# Side-chain replacements in a minibinder against the ribonuclease P protein component

The binder covered a surface of the ribonuclease P protein component made up of a helix bearing aromatic side chains, the neighbouring strands and a lysine-rich loop. The starting design, a 94-residue minibinder, met this surface with its second and third helices.

Target sequence: MSTYAFNRELRLLTPEHYQKVFQQAHSAGSPHLTIIARANNLSHPRLGLAVPKKQIKTAVGRNRFKRICRESFRLHQNQLANKDFVVIAKKSAQDLSNEELFNLLGKLWQRLSRPSRG

Starting design: HFDAELQGLHRKVAGVERELEERLEAAVRAGDHERTVELGEDIIDELAAILGELRHYLRRNPQSAANVQEVKDFAFSVMARAFAAINAAKRALQ

Predicted complex (target, then binder):
Amino acid sequence: MSTYAFNRELRLLTPEHYQKVFQQAHSAGSPHLTIIARANNLSHPRLGLAVPKKQIKTAVGRNRFKRICRESFRLHQNQLANKDFVVIAKKSAQDLSNEELFNLLGKLWQRLSRPSRG
Amino acid sequence: HFDAELQGLHRKVAGVERELEERLEAAVRAGDHERTVELGEDIIDELAAILGELRHYLRRNPQSAANVQEVKDFAFSVMARAFAAINAAKRALQ
């Protein structure tokens, strides 16, 4: 990819996209954030972000969280399974350094990309 | 009939719906397209978090699946209204 821009095709854009993720999802998380994921029928992953003002009250903090999530997603997208992911911030995410948050996301992406048999 | 925890989640969605009706729709009527996108995205973020809480509740209360689905459908209906407002505002900004 010639830029790190988060293009339209990599985003969850419709209520139907969100509806499908929350119907038959699995998740991984920590005290700082939860990632909900569901297999899609595409040739690439997609990302939705939920950073409620009630969790992270400053616009600077919310934009920082979103930027790190998008960058982590872009850098891992060739290792990610073809799933739709929703990252949901918790209040304590703002207490992580950029490096800590990036490392946490990397671990969670890997956990959610493993095949599972249930 | 919902138990107290599920009723609380239902009230959270109802609160987001009031925010949509009072703030988002006012921005739409004012033609404030940038604020419409901002408010709509805030609403979607809050609803996604509530949907995550509903998923956690369902895992602990699998017998309540139908009641959980009712609250989820309400959340998705509000989400659809927010997306529609955002999409219209983004077209106007182009």

All structures and binding effects described here were computed and would need to be confirmed by experiment.

## 1. D42E

Binder D42, in helix 2, lay against target K53 and formed a salt bridge with it. Its replacement by glutamate was predicted to strongly disfavor complex formation, and the starting design was retained. The mutant could not be placed reliably on the target. Because the charge was unchanged, the extra methylene may have been a poor fit beside the loop.

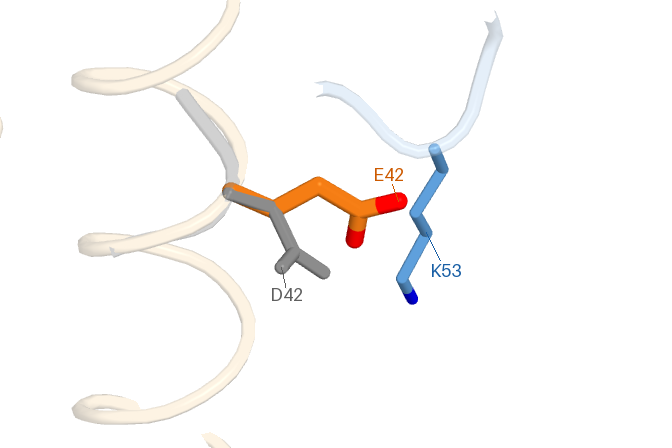
D42E laid onto the earlier design's pose, with the old side chain in gray, the new one in orange and target K53 in blue. These views use one predicted model apiece and draw its polar contacts as dashes; some don't hold up in repeat predictions, and the text doesn't count them.

## 2. K72R

In helix 3, binder K72 made a hydrogen bond to the backbone of target F22. The prediction for K72R was essentially no change in binding, and it was not kept. Arginine found no steady partner on the target, suggesting that the hydrogen bond contributed little.

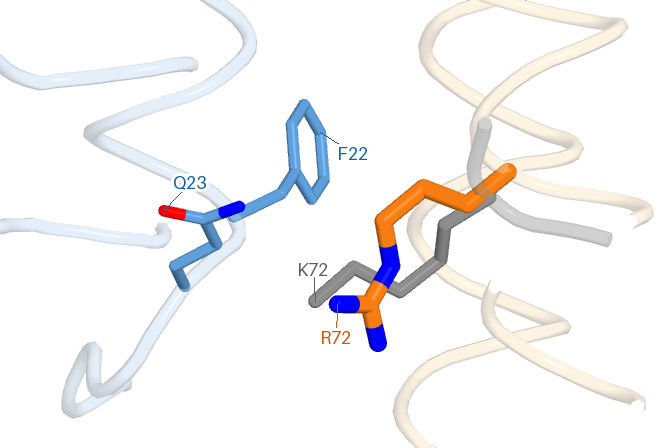
K72R with target F22 and Q23.

## 3. A48W

Binder A48, in helix 2, only grazed target Y18, F22, A50 and I88. With tryptophan in its place, predicted binding went down, and the starting design stood. No dependable pose emerged, but the rigid indole may have been too bulky for this hydrophobic patch.

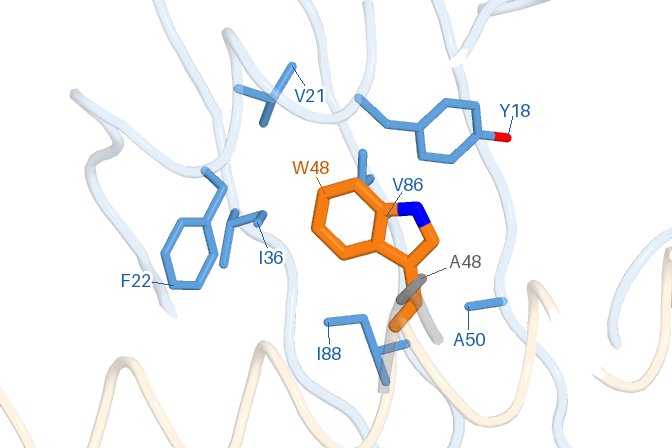
A48W with target Y18, F22, A50, I88 and nearby residues.

## 4. F83L

Binder F83, in helix 3, rested on target L13, T14, P15 and Y18. Compared with the best design so far, F83L was computed to bind less well and was set aside. Its placement on the target was uncertain, so the loss could not be traced to particular contacts.

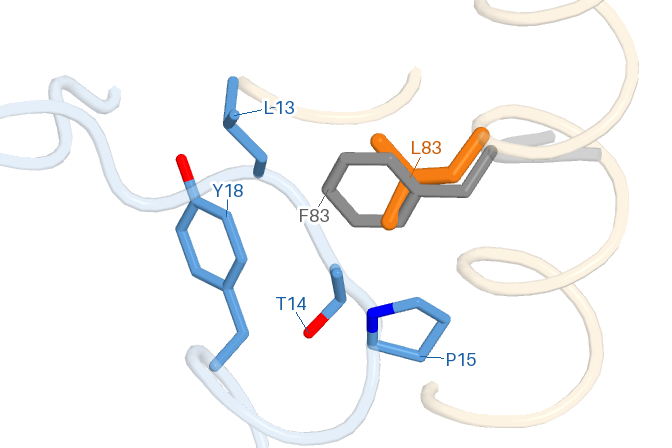
F83L with target L13, T14, P15 and Y18.

## 5. A48I

Isoleucine replaced binder A48, whose methyl group scarcely reached target Y18, F22, A50 and I88. The predicted effect on binding was strongly positive, and this mutant became the best design so far.

I48 packed against those same residues, while binder R55 gained a contact with target I36. A medium-sized, branched side chain probably filled the space between the target's helix and strands, burying nonpolar surface that alanine left uncovered without the bulk of tryptophan.

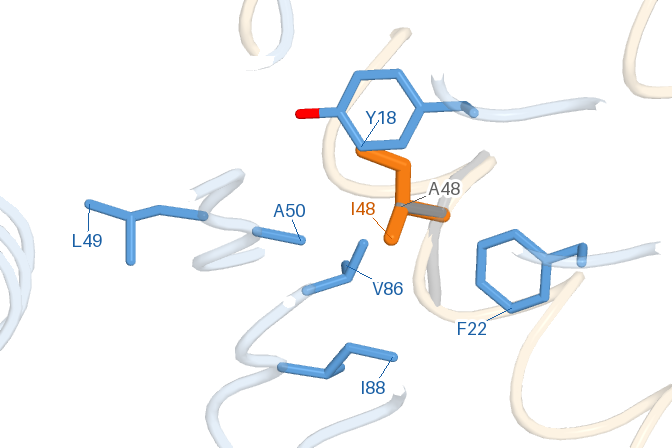
A48I with target Y18, F22, L49, A50, V86 and I88.

## 6. M79V

In the design carrying A48I, valine replaced binder M79, a helix 3 residue touching target P15 and Y18. The replacement was predicted to leave complex formation largely unaffected and was not kept. V79 reached only P15, and binder D45 lost its salt bridge to target K66. Neither lost interaction appeared essential.

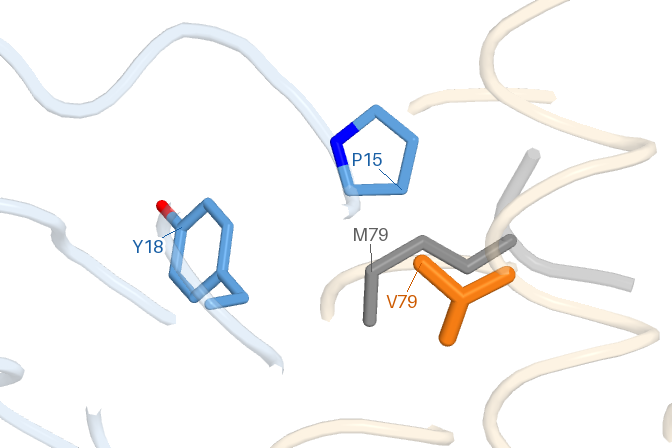
M79V with target P15 and Y18.

## 7. R55H

Binder R55, in helix 2, lay against target H26 and I36 and hydrogen-bonded to target S27 and the A25 backbone. The prediction for R55H was a gain in binding, and it was carried forward with A48I.

H55 kept the hydrogen bond to S27, gave up the one to A25, and packed along target A25, H26, S27 and I36. The compact ring may have fitted this strand surface more closely than the long, flexible arginine while still supplying a polar partner.

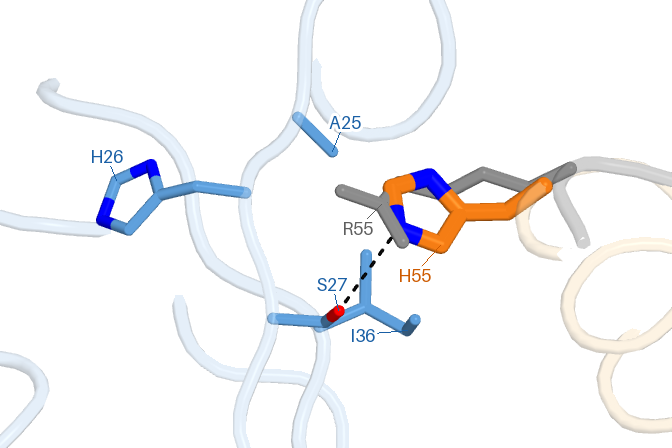
R55H with target A25, H26, S27 and I36.

## 8. E46W

In the best design so far, binder E46 in helix 2 touched target K54 and formed a salt bridge with it. With tryptophan there, predicted binding stayed about level, and glutamate was retained.

W46 spread over target P52, K54 and Q55. Binder D45 gained contact with target P52, and binder D42 exchanged its salt bridge with target K53 for a hydrogen bond to that residue's backbone. The added packing may have offset the lost charge pairing.

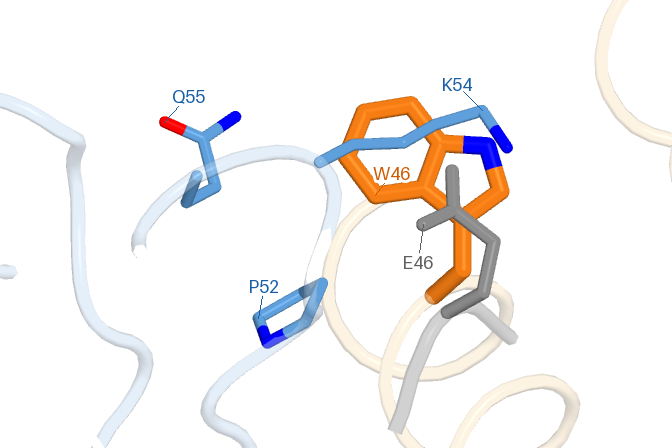
E46W with target P52, K54 and Q55.

## 9. D45A

Binder D45, in helix 2, touched target A50 and V51, hydrogen-bonded to the V51 backbone and formed a salt bridge with target K66. D45A was computed to bind about as well as the best design so far and was not adopted.

A45 rested on target A50 and P52. Binder E38 now met target K53, while binder D42 traded its salt bridge to that lysine for a backbone hydrogen bond. The polar contacts of D45 may have done little more than repay the cost of removing water from a carboxylate.

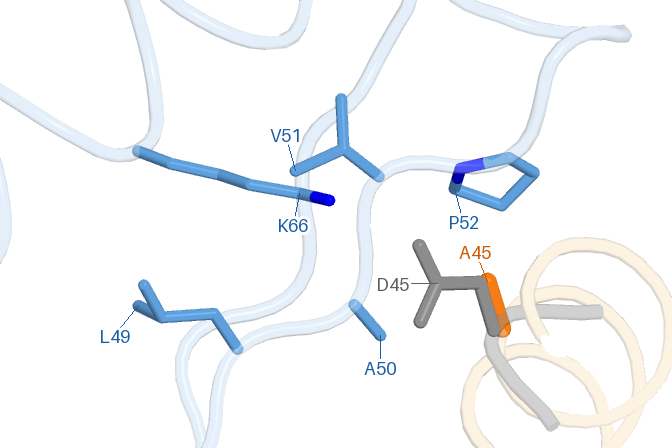
D45A with target L49, A50, V51, P52 and K66.

## 10. E38D

Binder E38, in helix 2, made only glancing contact with target K53. The modelled effect of E38D on binding was neutral, and it was not kept.

D38 formed a salt bridge with K53, whereas binder D42 lost its own and bonded to the lysine's backbone. Binder D45 also touched target P52. The lysine seemed to have changed acidic partners for no net benefit.

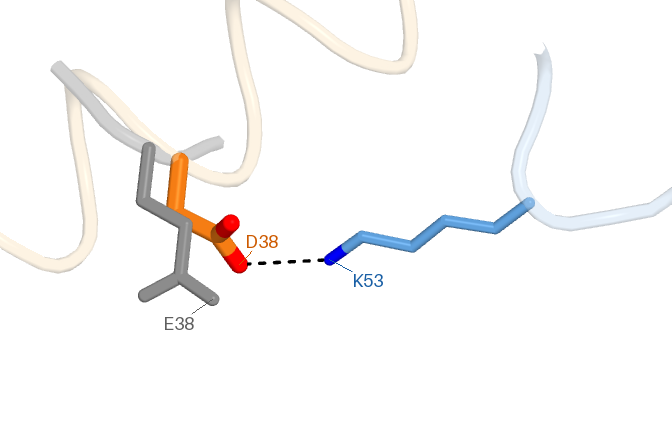
E38D with target K53.

## 11. F83L

Leucine again replaced binder F83, which covered target L13, T14, P15 and Y18, this time in the design carrying A48I and R55H. The replacement was predicted to disfavor complex formation and was dropped. L83 touched only P15, and binder F76 lost contact with target F22. Reduced packing along helix 3 may have contributed.

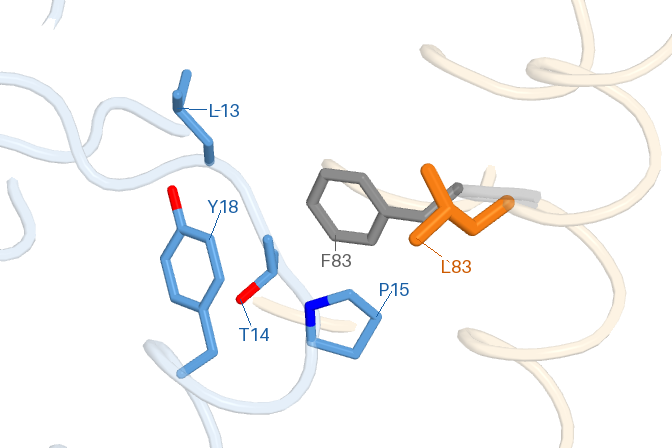
F83L beside target L13, T14, P15 and Y18.

## 12. H56N

Binder H56, in helix 2, lightly brushed target S27 and T34. The prediction for H56N was no appreciable change in binding, so histidine stayed. N56 only skimmed S27, consistent with a peripheral position that added little to the interface.

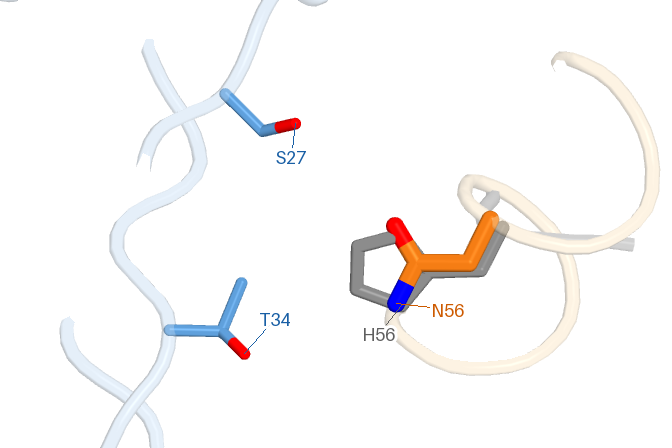
H56N with target S27 and T34.

## 13. D45N

Asparagine replaced binder D45, removing the charge from a residue that touched target A50 and V51, bonded to the V51 backbone and paired with target K66. Predicted binding held roughly steady, and the mutant was not carried forward. N45 retained only the packing against V51, again suggesting that the hydrogen bond and salt bridge were dispensable.

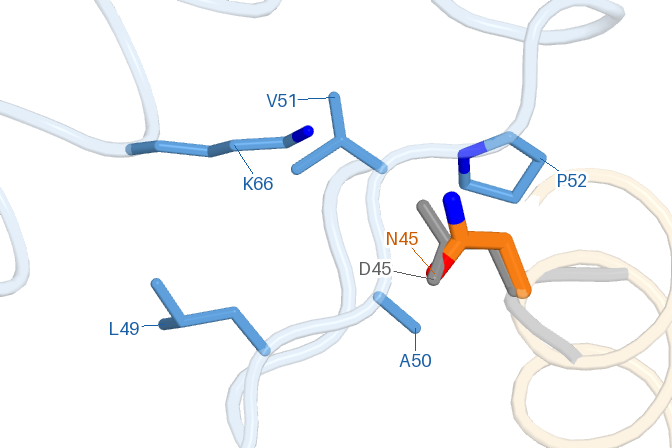
D45N with target L49, A50, V51, P52 and K66.

## 14. F83Q

Glutamine replaced binder F83, the aromatic residue lying over target L13, T14, P15 and Y18. Against the best design so far, the computed outcome for binding was about even, and phenylalanine was retained.

Like leucine, Q83 touched only P15, so the contacts at this position did not explain why the two differed. The loss of binder F76's contact with target F22, seen with leucine, did not recur, although its role was not tested separately.

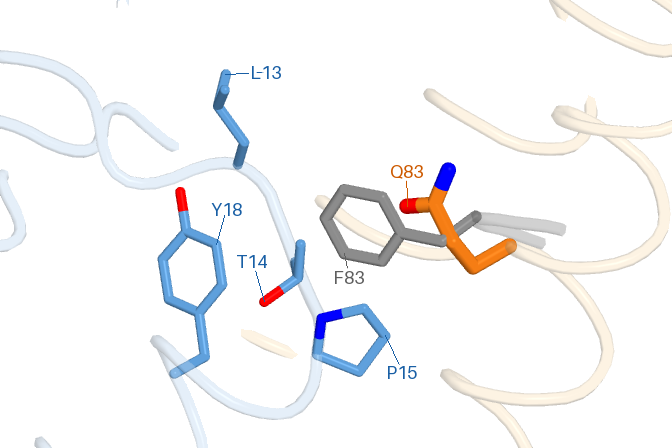
F83Q with target L13, T14, P15 and Y18.

## 15. D45F

Phenylalanine replaced binder D45, which engaged target A50, V51 and K66. The predicted effect on binding was neutral, and the replacement was not kept.

F45 lay across target L49, A50, V51, P52 and K66, and binder D42 switched from a salt bridge to a backbone hydrogen bond with target K53. Small, polar and aromatic replacements had all fared alike, suggesting a tolerant position where broader contact brought no advantage.

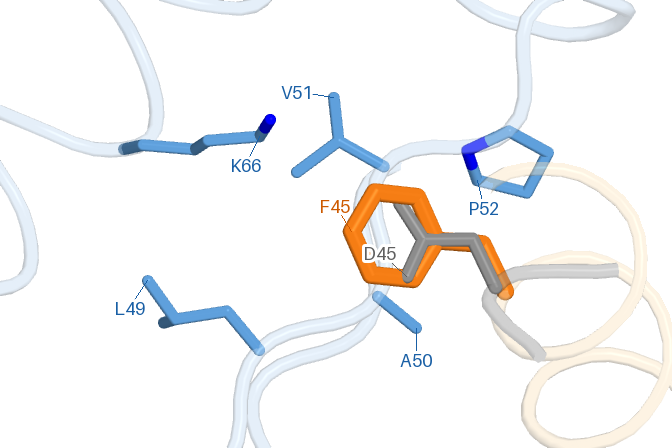
D45F with target L49, A50, V51, P52 and K66.

## 16. R59Q

Binder R59, in helix 2, made a hydrogen bond to target S27. R59Q was predicted to leave complex formation much as it was, and arginine stayed. Q59 hardly reached S27. The lost bond probably mattered little, perhaps because binder H55 also engaged that serine.

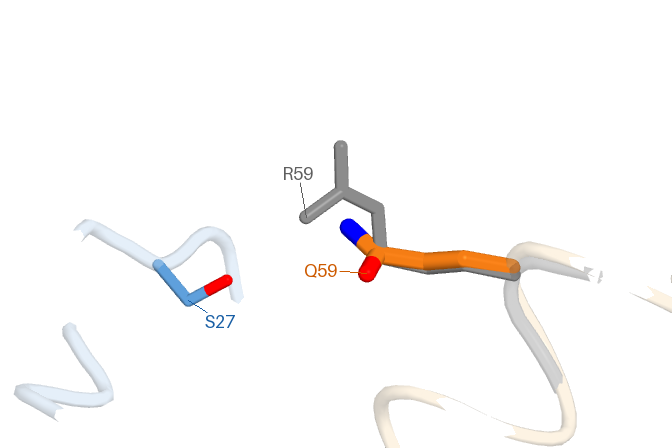
R59Q with target S27.

## Final design and interface preferences

The best design overall carried A48I and R55H. It was predicted to bind far better than the starting design, and its interface was modelled with confidence.

Final design: HFDAELQGLHRKVAGVERELEERLEAAVRAGDHERTVELGEDIIDELIAILGELHHYLRRNPQSAANVQEVKDFAFSVMARAFAAINAAKRALQ

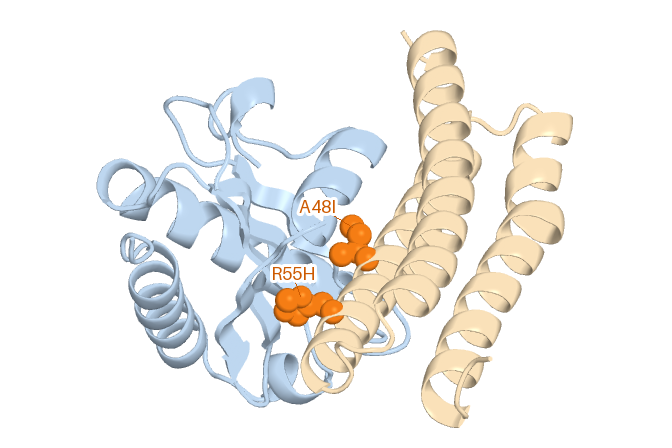
The whole final complex, with the target in pale blue, the binder in pale orange and the side chains that differ from the start as orange spheres.

Above all, the predictions favored a medium-sized hydrophobic side chain at binder position 48, where isoleucine met target Y18, F22, A50 and I88. They also favored histidine over arginine at position 55, against target A25, H26, S27 and I36. On helix 3, binder F76, M79, A80 and F83 covered the region around target P15 and Y18, although F76 and A80 were never varied.

The predictions argued against tryptophan at binder position 48, glutamate in place of the shorter aspartate at 42, and leucine at 83, where phenylalanine or glutamine served better. Positions 38, 45, 46, 56, 59, 72 and 79 tolerated the replacements tried. Adding aromatic bulk or moving a salt bridge beside the lysine-rich loop brought no predicted benefit, whereas well-fitted side chains at the hydrophobic patch and the adjoining strands did.